# Side-chain replacements in a minibinder against an IS110-like transposase domain

The surface covered by the binder comprised a helix, an adjoining strand and a group of nearby loops on the target, a transposase IS110-like N-terminal domain-containing protein from Mycobacteriales. The binder was a 66-residue minibinder. Nothing was tested at the bench, and all structures and effects on binding were model predictions.

Target sequence: MAWTLGIDVAVRAEHQATLARDGATVWRGRKFWTRPADLERLWADLDLPDPAELTVVVEPTRNAWIVLAEWFRRHGARVAMVPQIR

Starting binder sequence: PMDEINILLLSIIVHDLKKQGKIHIAGQELYDKDDNPVSNKEFERLGKKVAKEKGLEYDDITPINQ

Co-folded model of the target and the binder:
């Protein structure tokens, strides 16, 4: 079972996330801020049996992705980065 | 092609830089001690210093964007 959390990383707006399982969208349009409460709630809502099966995919928007990448890794997820266009 | 980040080493670097007061979070970004946004290149420079001080090899981090 493979889980993917795609995050559209923002700076002055909420991030937006889409969760997929085995390629099928579970939910999308989840907004959250880089704040402990938002991140903890998002993590709880993922309801994952095994964090190691999660791959979080972030776009490298400025340096905002660094905080998110570190957070999800501390919680056991794998993190991958999408190159910026242009 | 898409590069994977060595997130474990990234976590060590971020934690140490925050503990040293060299970076802080404001809003959703990292800033340096002079309140300038930390570029990815500057973060790599700081990260290499942290890795060296801890006896870790920075080469385990996938390149952070040019």
């Amino acid at each position: 079972m493979a889980w993917t959390l795609g995050i559209d990383v923002a700076v002055r707006a909420e991030h937006q996330a889409t969760l997929a399982r085995d390629g099928a969208t579970v939910w999308r349009g989840r907004k959250f801020w880089t704040r402990p409460a938002d991140l903890e709630r998002l993590w709880a809502d993922l309801d994952l049996p095994d964090p190691a099966e999660l791959t979080v995919v972030v776009e490298p928007t400025r340096n905002a992705w660094i905080v998110l990448a570190e957070w999800f890794r501390r919680h056991g997820a794998r993190v991958a980065m999408v190159p910026q266009i242009r | 092609p898409m590069d994977e980040i060595n997130i474990l080493l990234l976590s060590i670097i971020v934690h140490d830089l925050k503990k040293q007061g060299k970076i802080h979070i404001a809003g959703q970004e990292l800033y340096d001690k002079d309140d300038n946004p930390v570029s990815n290149k500057e973060f790599e420079r700081l990260g290499k210093k942290v890795a060296k001080e801890k006896g870790l090899e920075y080469d385990d981090i996938t390149p952070i964007n040019q």

A script chose the replacements, all of them in the binder. Each variant was made from the best design at that point, called the parent, and compared with it.

1. E29Y, in the third strand, was combined with N65S, in a loop. The starting design had no reliable placement on the target, so neither original residue had assignable contacts. The variant came out behind in the prediction. It could not be placed either, leaving the result unexplained.

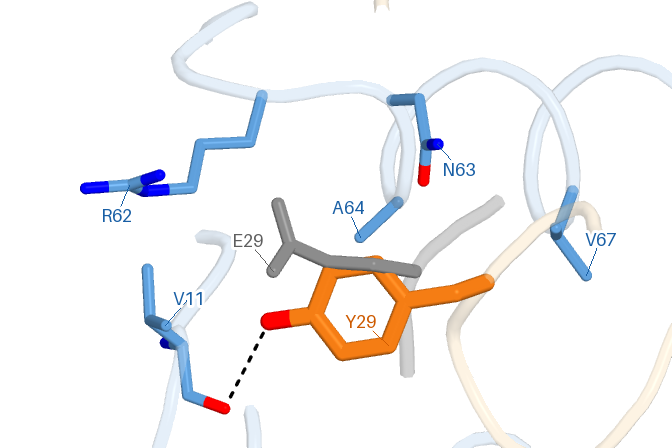
E29Y is shown with target V11, R62, N63, A64 and V67, with the old side chain gray, the new one orange and target residues blue. Throughout, dashed lines are the polar contacts of just the one model drawn; the text counts only contacts that most of the models share.

2. F43Y added a hydroxyl to a second-helix ring whose contacts were likewise unknown. The replacement was predicted to be tolerated, with no clear gain. The binding mode remained uncertain, and the parent was retained.

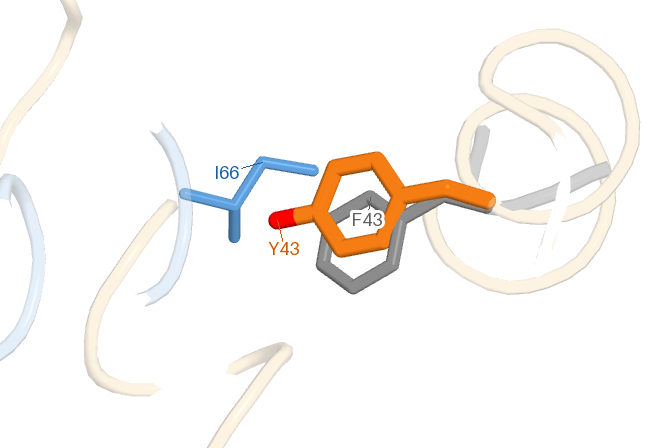
F43Y is shown with target I66.

3. L8R put a charged side chain in place of a first-helix leucine with no assignable partners. Predicted binding was far stronger, and this variant became the parent. The binder now had a defined pose, with R8 near target R73. Neighboring like charges do not explain a gain, although removing the leucine may have discouraged competing placements.

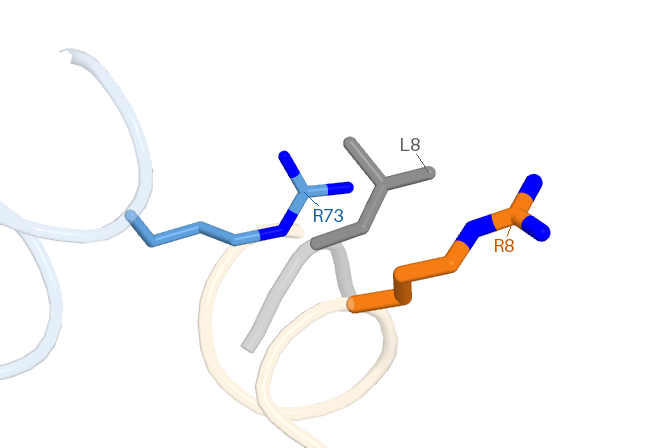
L8R is shown with target R73.

4. Q28R replaced a loop glutamine that hydrogen-bonded to the target backbone at A10, V11, A13 and T34. It also hydrogen-bonded to target H15 and T34 and lay against both, as well as W33. The calculation strongly disfavored the variant. No dependable pose remained, suggesting that arginine could not reproduce the fit of an amide that both donates and accepts hydrogen bonds.

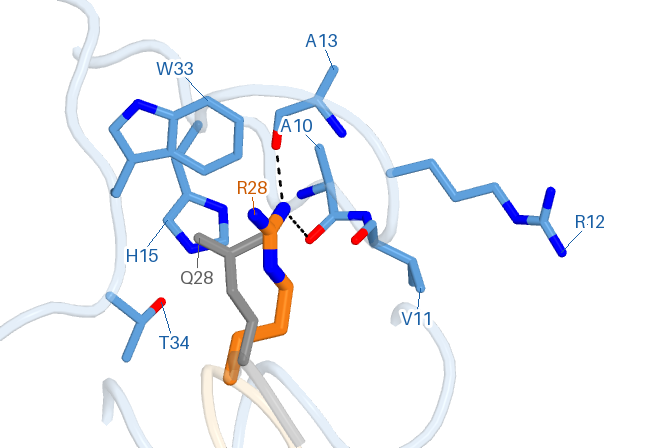
Q28R is shown with target A10, V11, R12, A13, H15, W33 and T34.

5. E29W replaced a glutamate that formed a salt bridge with target R62 and also contacted target V11, N63 and A64. It was predicted to be very damaging. The binder could no longer be placed reliably, plausibly because the indole added bulk and removed the complementary charge.

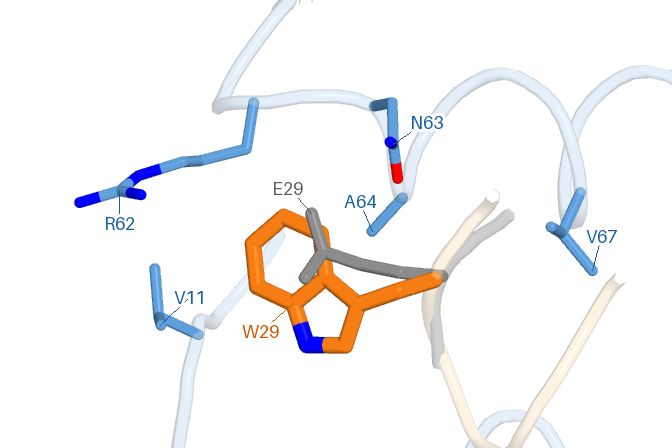
E29W is shown with target V11, R62, N63, A64 and V67.

6. I25V shortened a second-strand residue resting on target V67, while D60L changed a loop residue with no persistent target contact. The pair came out ahead in the prediction, and both were carried forward. V25 still met target V67, L60 found no stable partner, and binder I61 gained contact with target M81. That added packing may have helped, but neither replacement could be credited alone.

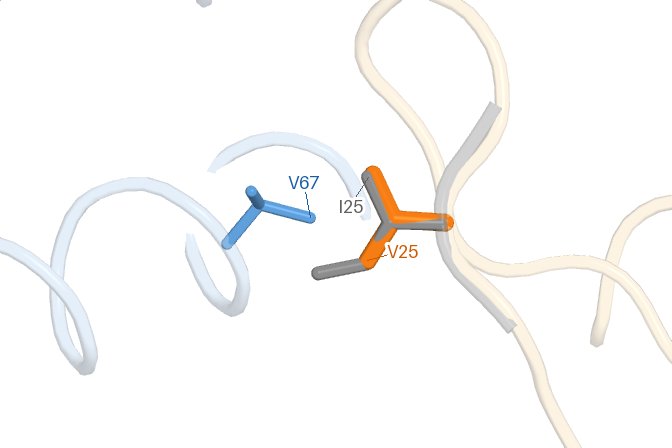
I25V is shown with target V67.

7. I5A truncated a first-strand isoleucine nestled against target W65, V79, A80 and M81. Predicted binding was far weaker. Alanine made no lasting contact, binder M2 left target V57, and binder D3 lost its backbone hydrogen bond to target M81. The larger hydrophobic side chain probably anchored this whole segment.

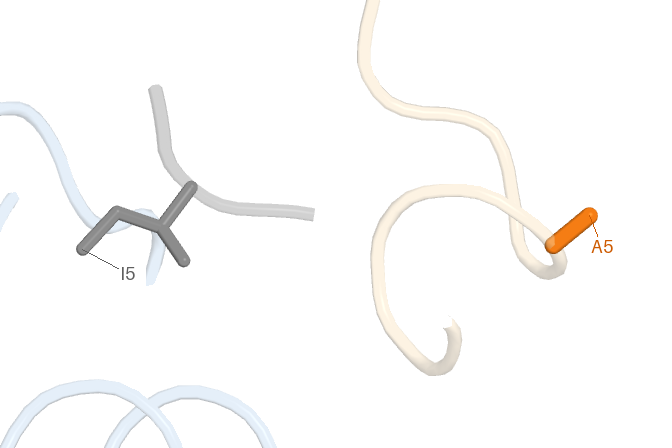
I5A is shown with the old binder laid onto the new pose and no target residue close enough to be drawn.

8. G27S added a side chain to a loop glycine that only grazed target T34. The variant fell far behind in the prediction. Serine merely brushed target V11, so the contacts explained little. Glycine may have permitted a backbone conformation that suited the loop carrying binder Q28.

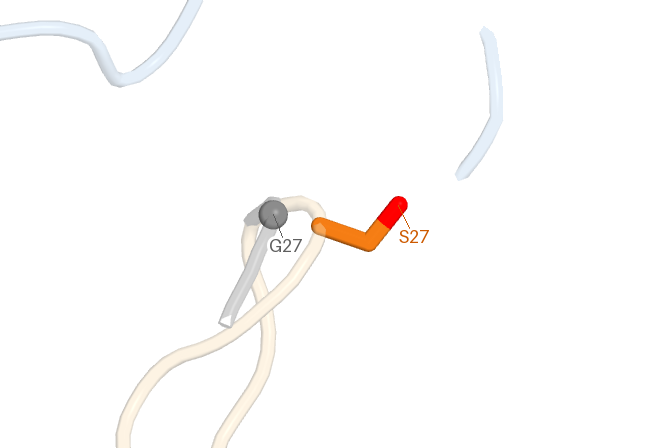
G27S is shown with no target residue close enough to be drawn.

9. Q28H exchanged the glutamine bonded to target H15 and the surrounding loop backbone for a polar ring. The calculation disfavored it. Histidine hydrogen-bonded to target A13, H15 and T34, but not to the backbone of A10 or V11, and binder E29 lost contact with target V11. The rigid ring appeared to be only a partial substitute for the amide.

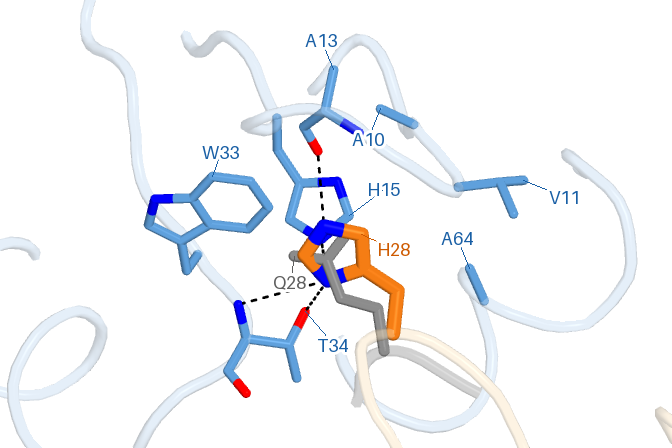
Q28H is shown with target A10, V11, A13, H15, W33, T34 and A64.

10. I7S replaced a first-helix residue lying against target R73 and V79, and E29D shortened the glutamate paired with target R62. Together they were predicted to be very damaging. S7 retained only target R73, while D29 kept the salt bridge and target N63 but lost V11 and A64. Binder L10 and N40 gained contacts with target A69 and W65, respectively. The shorter reach of aspartate was a possible cause, though its effect was not isolated.

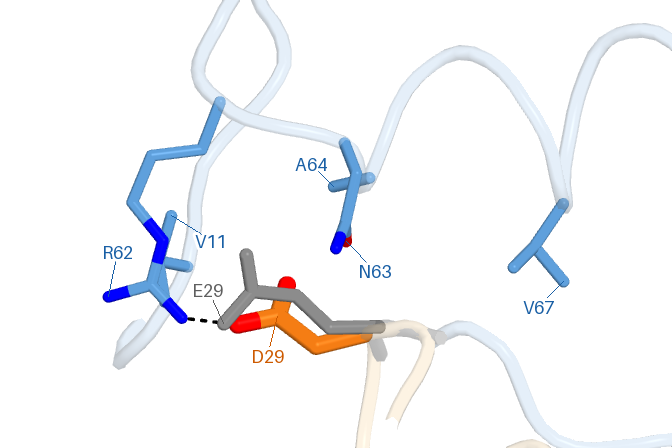
E29D is shown with target V11, R62, N63, A64 and V67.

11. Q28R was made in the parent that now carried V25 and L60, where glutamine still bonded to the target loops and target H15. Predicted binding was again much weaker. This time a pose was obtained, with arginine bonded to the backbone of target A10, V11 and A13 but not to H15 or T34. Binder L10, V14 and E29 lost contact with target I66, E70 and V11, respectively, suggesting that the longer side chain shifted the wider interface.

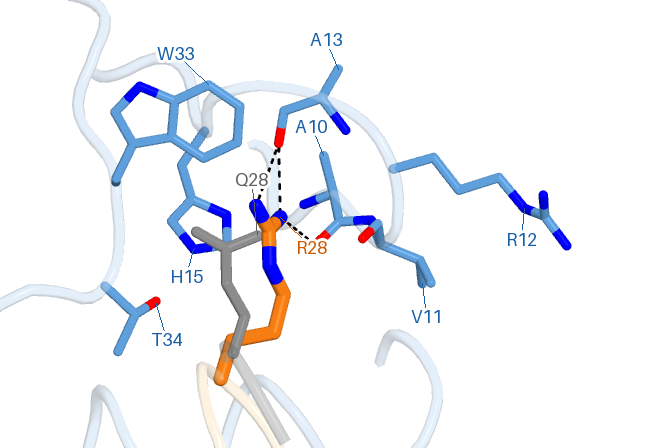
Q28R is shown with target A10, V11, R12, A13, H15, W33 and T34.

12. V14Y enlarged a first-helix residue touching target E70, and G27N replaced the glycine near target T34. The combination came out behind in the prediction. Y14 reached target I66 as well as E70, and binder H15 gained a hydrogen bond to that glutamate. However, binder Q28 lost its bond to target A10, and binder E29 its packing against target R62 and A64. A disturbed loop would be consistent with G27S, but the tyrosine could also have contributed.

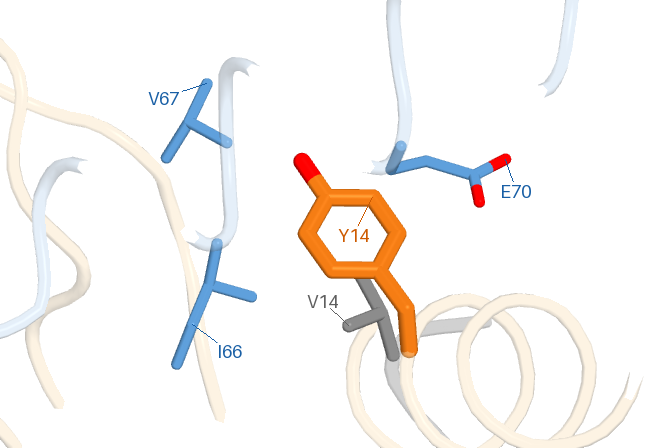
V14Y is shown with target I66, V67 and E70.

13. V38N altered a loop valine whose backbone hydrogen-bonded to target N63. It was heavily disfavored by the calculation. The bond survived, although binder E29 lost packing against target R62. So small a change hardly explained the result; valine may have supported the binder's own fold.

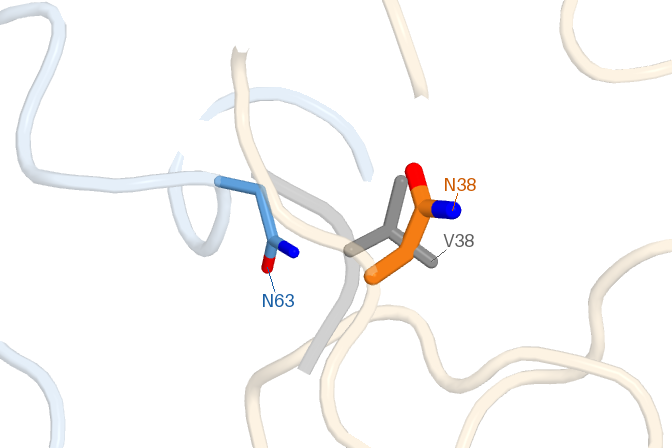
V38N is shown with target N63.

14. S11A removed a first-helix hydroxyl bonded to target E70, and N40S shortened a second-helix residue in marginal contact with target R62 and N63. Predicted binding was weaker. A11 and S40 only skimmed target E70 and R62, respectively, and binder V14 lost contact with target E70. The missing hydrogen bond was a likely contributor, though N40S could not be excluded.

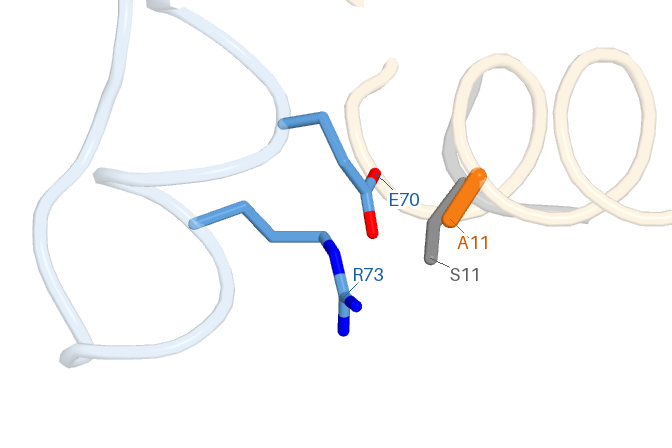
S11A is shown with target E70 and R73.

15. I7G removed the side chain that lay against target R73 and V79. It was predicted to be highly advantageous, and the variant became the parent. Glycine touched those residues only lightly. Binder L10 moved from target I66 to A69 and E70, and binder M2 lost target A80. Less bulk may have let the helix settle differently. The earlier I7S variant had also brought L10 to target A69, but E29D may have masked any benefit.

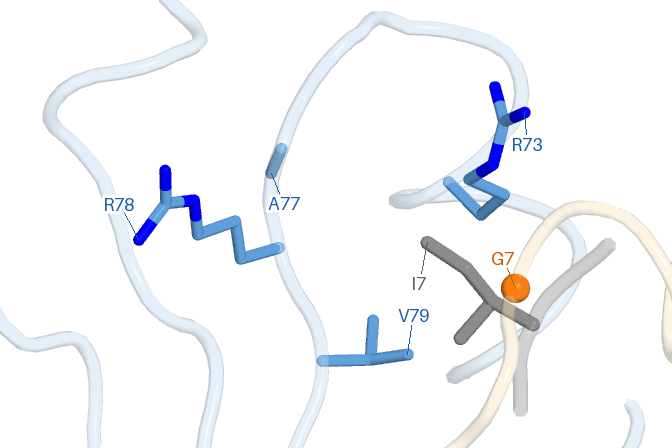
I7G is shown with target R73, A77, R78 and V79.

16. E29H replaced the glutamate that still contacted target V11, R62, N63 and A64. The prediction put the variant far behind its parent. Histidine kept these neighbors except R62, and binder Q28 lost its bonds to the backbone of target A10 and V11. The salt bridge probably helped to position the adjacent glutamine as well.

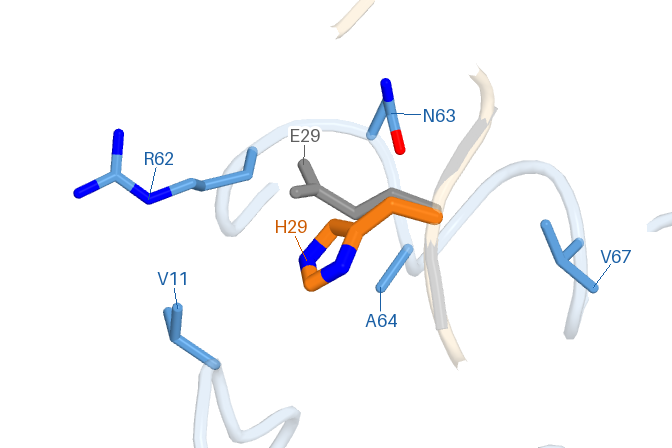
E29H is shown with target V11, R62, N63, A64 and V67.

17. D3Y changed a first-strand residue paired backbone to backbone with target M81. Predicted binding was essentially unchanged, and the parent was kept. Tyrosine preserved the bond and lay against target P83, while binder M2 exchanged target V57 for A80. A main-chain interaction presumably depended little on which of these side chains was present.

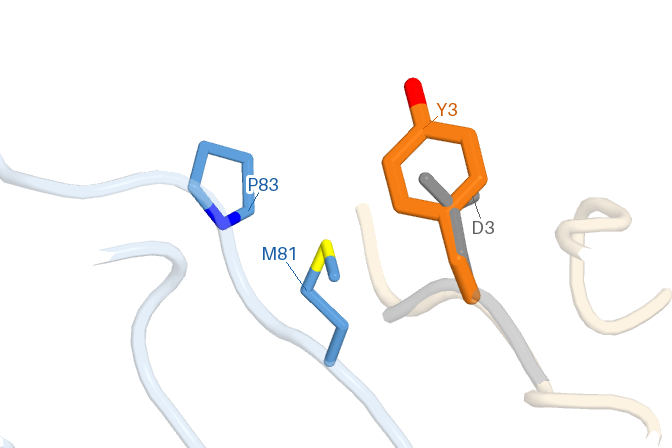
D3Y is shown with target M81 and P83.

18. L30D replaced a third-strand leucine that sat against target N63, I66 and V67 and bonded to N63 through its backbone. It was predicted to be severely damaging. No reliable pose was found, probably because a carboxylate was poorly suited to burial against this largely hydrophobic patch.

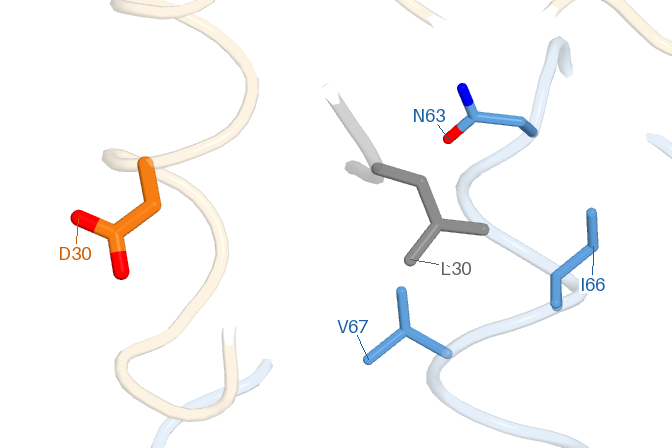
L30D is shown with target N63, I66 and V67, with the variant laid onto the earlier design's pose.

The best design overall was variant 15, which carried I7G, L8R, I25V and D60L. Its predicted binding was far stronger than that of the starting design, and its interface was modelled with confidence.

Final binder sequence: PMDEINGRLLSIIVHDLKKQGKIHVAGQELYDKDDNPVSNKEFERLGKKVAKEKGLEYDLITPINQ

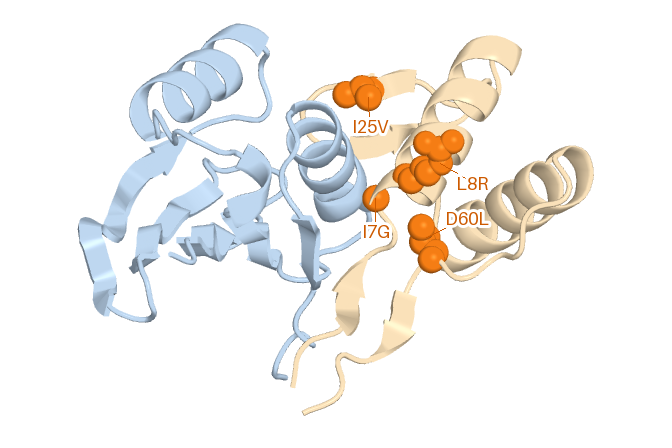
The final complex is shown with the target pale blue, the binder pale orange and the side chains that differ from the start as orange spheres.

The predictions favored a binder with a closely fitted polar center and hydrophobic anchors. Glutamine at binder position 28 supplied hydrogen bonds to the target loops and target H15, and glutamate at 29 offered both the charge for target R62 and the reach for V11 and A64. Leucine at 30 covered target I66 and V67, supported by binder F43 and V25, while isoleucine at 5 held the first strand against target W65 and V79 to M81. Glycine at 7 and 27, arginine at 8 and valine at 38 were also preferred, for reasons less evident from their contacts, and positions 3 and 43 tolerated tyrosine. The calculations argued against shrinking the anchor at 5, placing an acid at 30, substituting a longer or cyclic side chain at 28, or trading the glutamate at 29 for a ring.